# Side-chain changes in a minibinder against an archaeal OB domain protein

The starting design is an 81-residue helical minibinder, and its target is an OB domain-containing protein from Archaea.

Target sequence: MTLTCVHDLQPKRYIHSFIGEIIRCYPLSMALVGDEPMPVRHVVLSDCSGWIRVKLWGQDALDAARGQCIQIHNVWCYQKQGGLWLSVGRQSRLMFRTQP

Starting binder sequence: NVFDEDDENPWDAAMRFIMRLMFKVEESGKITEEQIKKFAEKVIKFLKEIKKLLSDEQLKILYKLLRQLIRWFKKKLAAQQ

Backbone model:
């Protein structure tokens, strides 16, 4: 499994494996996916090379907390409004490593 | 204090409670009018218990969210018929 650091991320790429620590959680909110209500939360993940914003959906959004270490597989990297983001999707696998 | 400051803040606690309860209703596979009523009663009871920890504006938003979720459940119920 190849890990990618934040500073090596490029847009329009799938990242095989990424590990970061949640250093900030934005407030939980709800958004419609189609017409289905779904919890959503932005978080900031950091590794020693930098930080990146991640949008979490569903149970991942509900479970996220500052200080948790997250490993994400098969995550899409894209550019939005001058910054890079990670999109956790149906093909992604996310694991919390410090879940209390 | 209902919430430990190391665990979560009141806004996130309220959102998490409401949304987890919503998911629990959805996991049953079929939605009934009784489930919708119990969902609403549980959310209202919880919000009354924590209202002192939230601003008036935050409470208004959470009650609006509750109404939106009830409408969604009623739509799903009708679609199941």
């Amino acid at each position: 499994m190849t890990l990618t650091c934040v500073h090596d991320l490029q847009p329009k790429r799938y990242i095989h494996s990424f590990i970061g620590e949640i250093i900030r959680c934005y407030p939980l909110s709800m958004a419609l996916v189609g017409d289905e209500p779904m919890p959503v939360r932005h978080v900031v993940l950091s590794d020693c090379s930098g930080w990146i914003r991640v949008k979490l959906w569903g149970q991942d959004a509900l479970d996220a907390a500052r200080g948790q270490c997250i490993q994400i597989h098969n995550v899409w990297c894209y550019q939005k409004q001058g910054g890079l983001w990670l999109s956790v999707g149906r093909q992604s696998r996310l694991m919390f490593r410090t879940q209390p | 204090n209902v919430f430990d400051e190391d665990d979560e803040n009141p806004w996130d606690a309220a959102m998490r409670f409401i949304m987890r309860l919503m998911f629990k209703v959805e996991e049953s596979g079929k939605i009934t009018e009784e489930q919708i009523k119990k969902f609403a009663e549980k959310v209202i009871k919880f919000l009354k218990e924590i209202k002192k920890l939230l601003s008036d504006e935050q409470l208004k938003i959470l009650y609006k969210l509750l109404r939106q979720l009830i409408r969604w459940f009623k739509k799903k119920l009708a679609a199941q018929q």

All structures here are computed, and every gain or loss in binding is a prediction that no experiment has checked.

The binder meets the target with helices 1 and 3. On helix 1, Trp11 and Asp12 hydrogen-bond to the backbone of target Leu28, while Met15, Met19, Met22 and Phe23 cover a largely nonpolar surface that includes target Leu28, Met30, Pro37, Met38, Pro39 and Leu62. From helix 3, Leu65 reaches target Met30, and Leu69 and Trp72 meet target Pro37. Salt bridges join binder Asp12, Arg20 and Lys75 to target Arg41, Asp63 and Asp35, respectively.

Each round makes one change to the binder, always in the best design so far.

## Round 1: p.Gln68Met

Binder Gln68, on helix 3, only grazes target Met30. With methionine in its place, predicted binding is essentially unchanged. Met68 does settle against target Met30, a reasonable pairing of nonpolar side chains, but binder Arg16 loses its packing with target Leu62. The new contact brings no net benefit, and the starting design stays.

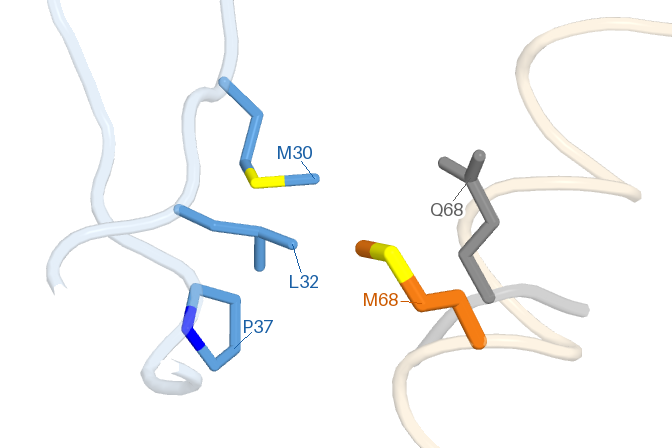
p.Gln68Met near target Met30, Leu32 and Pro37, with the old side chain gray, the new one orange and target residues blue. Throughout, dashed lines are the polar contacts of just the one model drawn; a bond that most other predictions lack is treated as absent in the text.

## Round 2: p.Val25Ala

Binder Val25 sits in helix 1 and makes no lasting contact with the target. The alanine variant is a far poorer predicted binder, with no reliable placement on the target, and is dropped. Interface contacts cannot explain this. Valine may support the binder's own helix packing, where the smaller alanine would leave a gap.

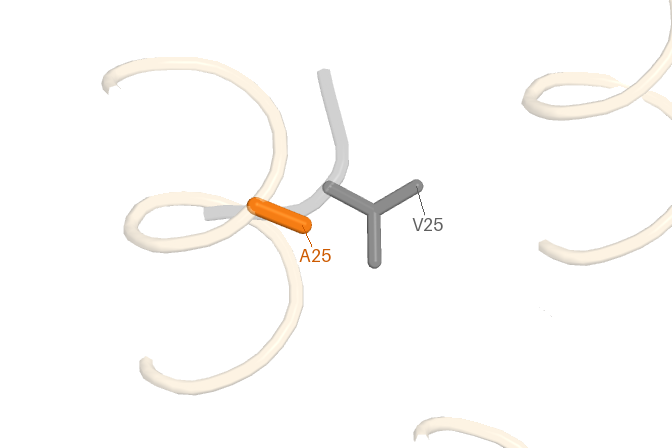
p.Val25Ala, with no target residue near enough to draw.

## Round 3: p.Arg16Lys

Binder Arg16, on helix 1, lies against target Leu28 and Leu62, hydrogen-bonds to the latter's backbone, and sits near the like charge of target Arg41. Lysine scores about the same, so arginine stays. Lys16 touches both leucines without the hydrogen bond or the close charge pairing, and binder Arg20 gains contact with target Leu62. The long hydrocarbon stem common to both residues may be what counts.

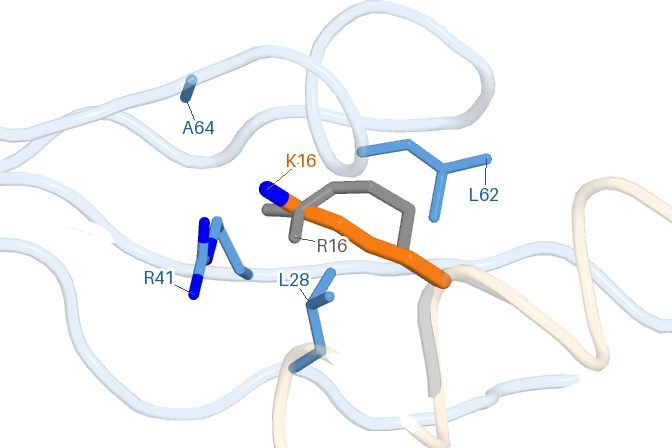
p.Arg16Lys among target Leu28, Arg41, Leu62 and Ala64.

## Round 4: p.Glu26His

Binder Glu26, on helix 1, lies close to another negative charge, target Glu36. Histidine is expected neither to help nor to hurt, and is not kept. His26 has no persistent target contact, and binder Arg16 again loses its packing with target Leu62. The repulsion may be mild to begin with, since water screens exposed charges.

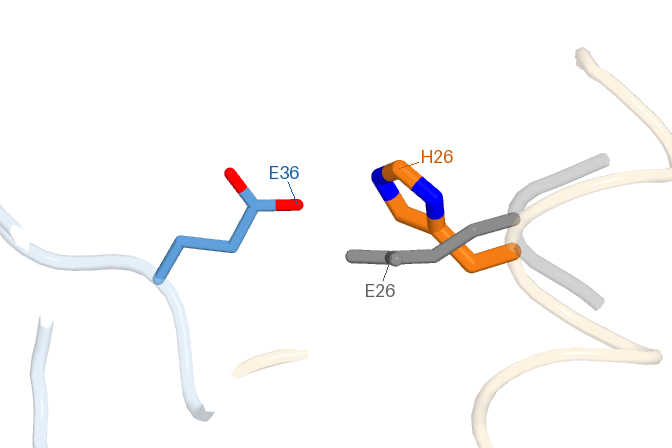
p.Glu26His beside target Glu36.

## Round 5: p.Asp12Asn

Binder Asp12, early in helix 1, rests on target Leu28, hydrogen-bonds to its backbone and forms a salt bridge with target Arg41. With asparagine, predicted binding is stronger, and this becomes the best design so far.

Asn12 keeps both interactions with target Leu28 but gives up the salt bridge. Elsewhere, binder Phe3 now lies against target Arg24, Tyr26 and Val44. A neutral amide is probably easier than a carboxylate to shelter beside a leucine, and it can donate hydrogen bonds as well as accept them. The new Phe3 contacts may also contribute.

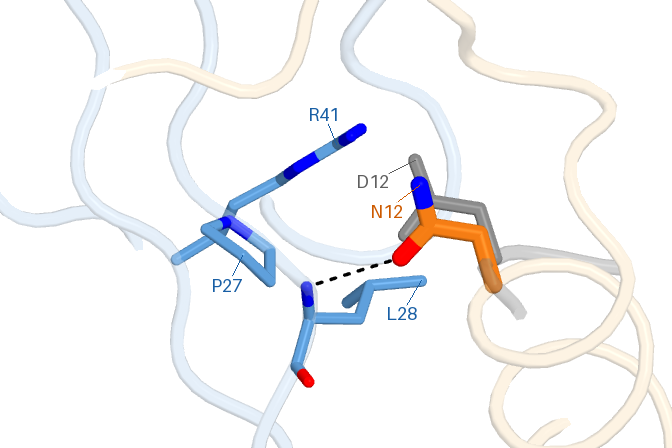
p.Asp12Asn with target Pro27, Leu28 and Arg41.

## Round 6: p.Asn9Asp

Binder Asn9, in the loop leading into helix 1, has no regular partner on the target. Aspartate makes predicted binding much weaker, leaving the binding position uncertain, and is discarded. The contacts offer no explanation. One possibility is that another negative charge, directly after five acidic residues, disturbs the loop.

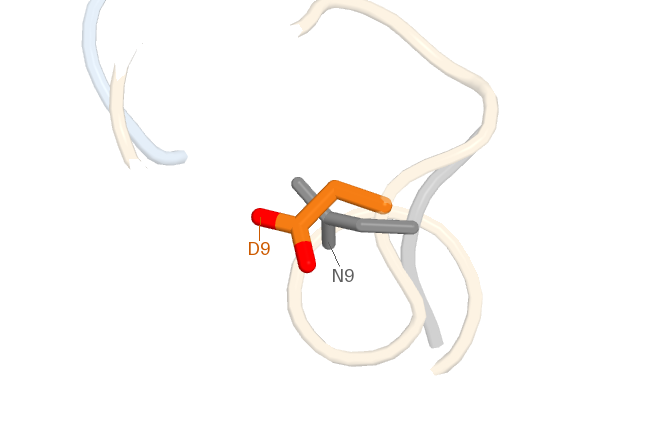
p.Asn9Asp, with no target residue within drawing range.

## Round 7: p.Leu69Phe

Binder Leu69, on helix 3, sits against target Pro37. The phenylalanine variant is far inferior by the score, so leucine remains. No dependable arrangement of the complex emerges. Aromatic rings often pair well with proline, but this one may be too bulky or rigid for the space leucine fills.

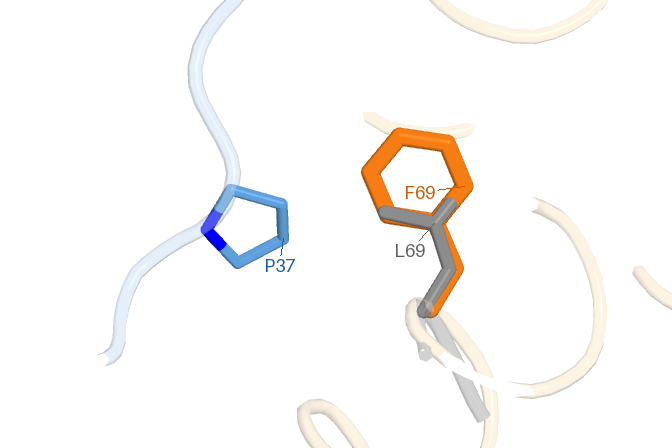
p.Leu69Phe next to target Pro37.

## Round 8: p.Asp4Gly

In the best design so far, binder loop residue Asp4 makes a backbone-to-backbone hydrogen bond with target Cys25, touches target Tyr26 and Pro27, and forms a salt bridge with target Arg41. Glycine leaves predicted binding about level and is not adopted.

Gly4 holds no steady contact, and binder Phe3 also lets go of target Arg24, Tyr26 and Val44. Losing so much at no evident cost suggests that this loop adds little. It also makes Phe3 a less likely source of the gain from p.Asp12Asn.

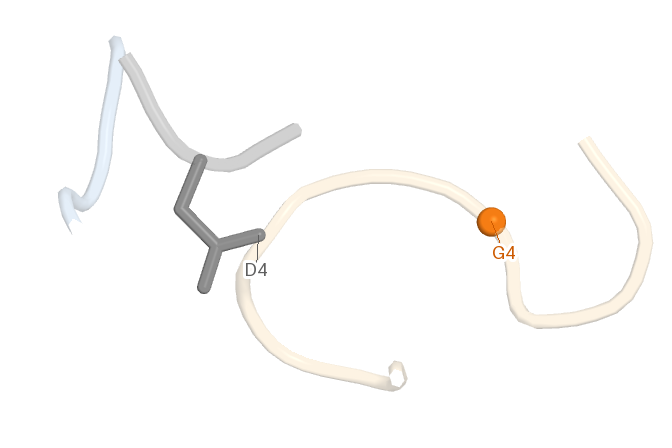
p.Asp4Gly, with the old binder laid onto the new pose and no target residue close enough to draw.

## Round 9: p.Lys75Leu

Binder Lys75, on helix 3, forms a salt bridge with target Asp35. Predicted binding is reduced with leucine, so lysine stays.

Leu75 finds no stable partner. Binder Met22 gains contact with target Pro37, and binder Trp72 hydrogen-bonds to the backbone of target Asp35. However, binder Asp4 loses its salt bridge to target Arg41, and binder Glu5 and Arg20 lose hydrogen bonds to target Arg66 and Leu62, respectively. The simplest inference is that the charge pair with target Asp35 helps secure helix 3, though the other losses may share the blame.

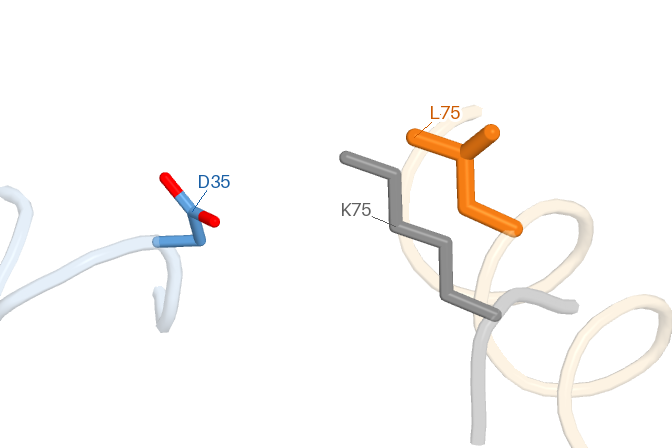
p.Lys75Leu opposite target Asp35.

## Round 10: p.Met19Phe

Binder Met19, midway along helix 1, now touches target Met38, Pro39 and Leu62. Phenylalanine gives a much better predicted binder, which becomes the best design so far.

Phe19 keeps those partners and adds target Met30 and Pro37. Its broad, rigid ring probably fills this nonpolar patch more completely than flexible methionine does. The binder's loop also rearranges: Asp4 trades its backbone bond to target Cys25 for a salt bridge with target Arg66, and Phe3 leaves target Arg24 and Val44.

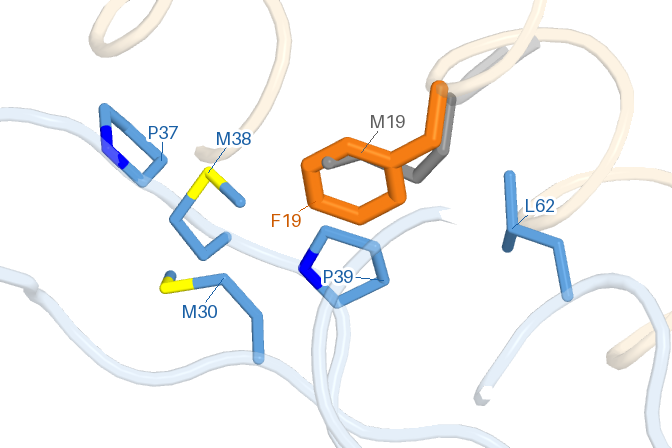
p.Met19Phe amid target Met30, Pro37, Met38, Pro39 and Leu62.

## Round 11: p.Met15Asp

Binder Met15, one helical turn before Phe19, lies over target Leu28 and Ser29. Aspartate is expected to hurt badly and is rejected. The variant cannot be placed on the target with confidence. A short, charged side chain likely both removes the nonpolar cover from target Leu28 and is costly to strip of water.

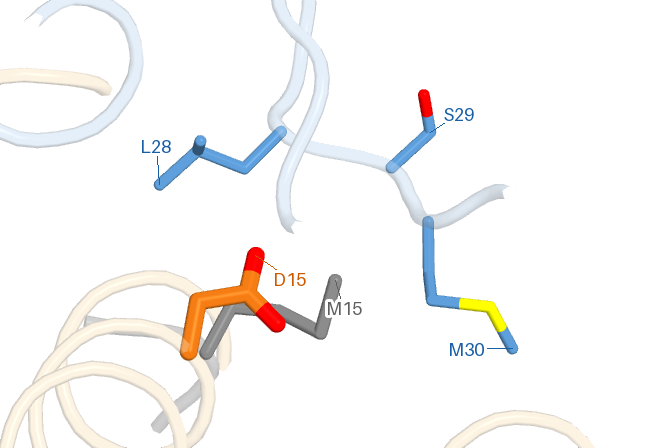
p.Met15Asp near target Leu28, Ser29 and Met30, with the variant laid onto the earlier design's pose.

## Round 12: p.Asp4Gln

Binder Asp4 now pairs with target Arg66. Glutamine makes no real difference to predicted binding, and aspartate stays. Gln4 has no lasting contact, and binder Asp7 loses its salt bridge to target Arg41. As with glycine, the loop's charge pairs appear dispensable.

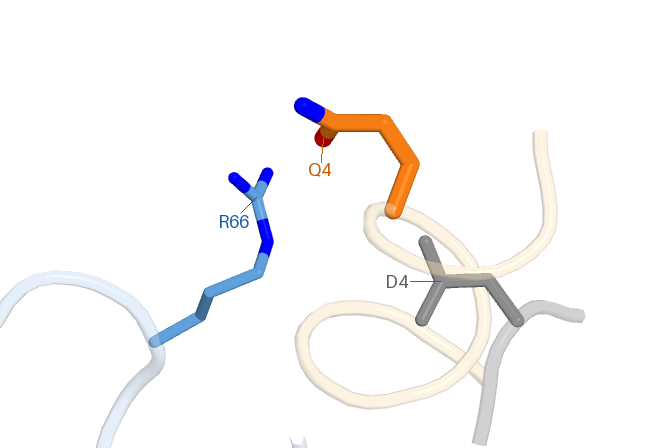
p.Asp4Gln near target Arg66, with the old binder laid onto the new pose.

## Round 13: p.Asp6Glu

Binder Asp6, in the same loop, has no consistent target contact. Glutamate is comparable by the score and is not carried forward. Glu6 finds no partner despite its longer reach, and the bridge from binder Asp4 to target Arg66 disappears. Little effect is unsurprising when an unengaged side chain keeps its charge.

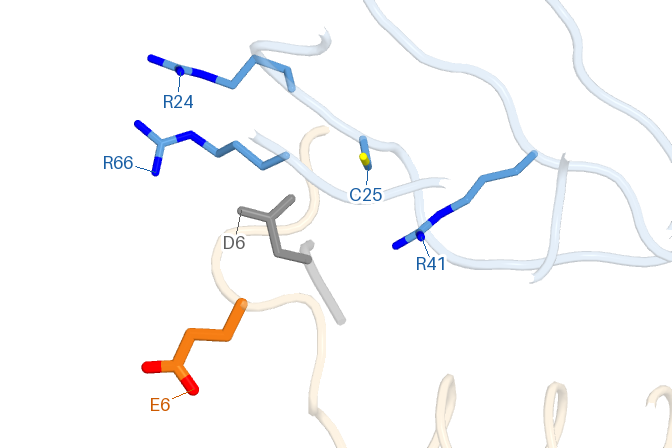
p.Asp6Glu with target Arg24, Cys25, Arg41 and Arg66.

## Round 14: p.Phe19Glu

Binder Phe19 contacts target Met30, Pro37, Met38, Pro39 and Leu62. With glutamate, predicted binding is far weaker, so phenylalanine stays. The complex no longer has a trustworthy modelled arrangement. None of those target side chains can offset a buried negative charge, which would explain why glutamate fares worse than either methionine or phenylalanine.

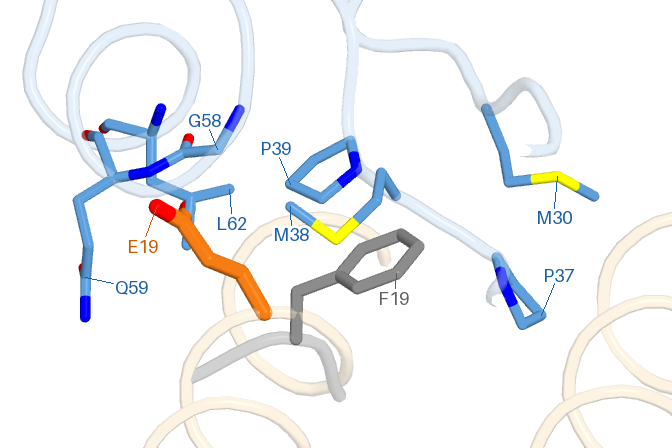
p.Phe19Glu among target Met30, Pro37, Met38, Pro39, Gly58, Gln59 and Leu62, with the variant laid onto the earlier design's pose.

## Round 15: p.Asp4Ser

Serine replaces binder Asp4, the salt-bridge partner of target Arg66. Predicted binding holds roughly steady, and the change is not kept. Ser4 merely brushes that arginine. Glycine, glutamine and serine all score much like aspartate, suggesting that this position needs no particular side chain.

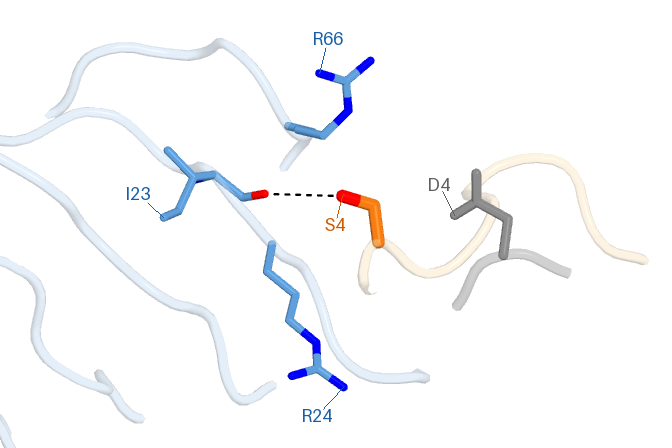
p.Asp4Ser near target Ile23, Arg24 and Arg66, with the old binder laid onto the new pose.

## Round 16: p.Trp72Tyr

Binder Trp72, on helix 3, lies across target Asp35, Glu36 and Pro37. The tyrosine variant is about as good a predicted binder, and tryptophan remains. Tyr72 covers the same residues and adds a hydrogen bond to target Glu36, while binder Asp4 loses its bridge to target Arg66. Either aromatic face seems sufficient, perhaps because an exposed hydrogen bond gains little over bonding to water.

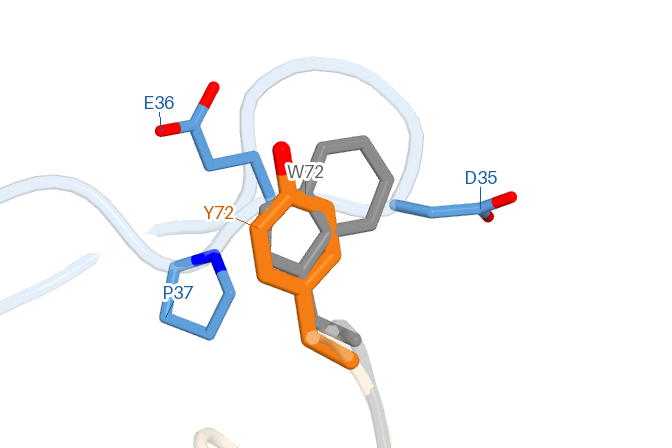
p.Trp72Tyr against target Asp35, Glu36 and Pro37.

## The final design

The best design overall carries p.Asp12Asn and p.Met19Phe. Its predicted binding is far stronger than that of the start, and its interface is modelled with confidence.

Final binder sequence: NVFDEDDENPWNAAMRFIFRLMFKVEESGKITEEQIKKFAEKVIKFLKEIKKLLSDEQLKILYKLLRQLIRWFKKKLAAQQ

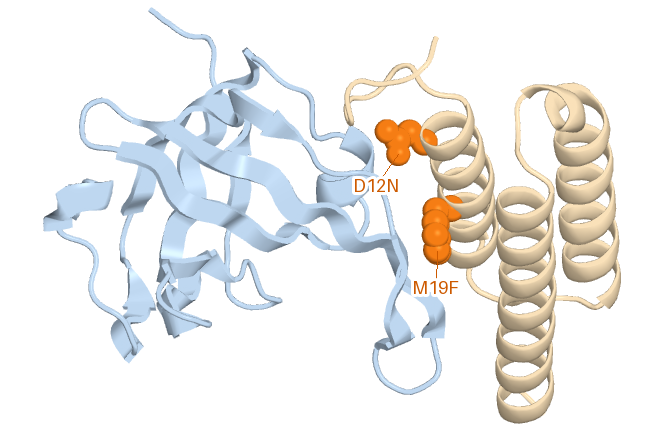
The whole final complex, with the target pale blue, the binder pale orange and the side chains that differ from the start as orange spheres.

## What this target wants from a binder

The predictions favor a large nonpolar side chain at binder position 19, with phenylalanine the best of those tried, covering target Met30, Pro37, Met38, Pro39 and Leu62. Beside target Leu28, they favor methionine over aspartate at binder position 15 and neutral asparagine over aspartate at 12. Binder Trp11, Arg20, Phe23 and Leu65 also form part of the modelled interface, but their importance is untested.

On binder helix 3, the predictions favor leucine at 69 against target Pro37 and a positive charge at 75 facing target Asp35, with either tryptophan or tyrosine at 72. Binder positions 4, 6, 16, 26 and 68 tolerate the changes tried, without predicted gain.

They argue against acidic side chains at binder positions 15 and 19, phenylalanine at 69 and leucine at 75. They also favor keeping binder Asn9 and Val25, although neither has a steady contact with the target.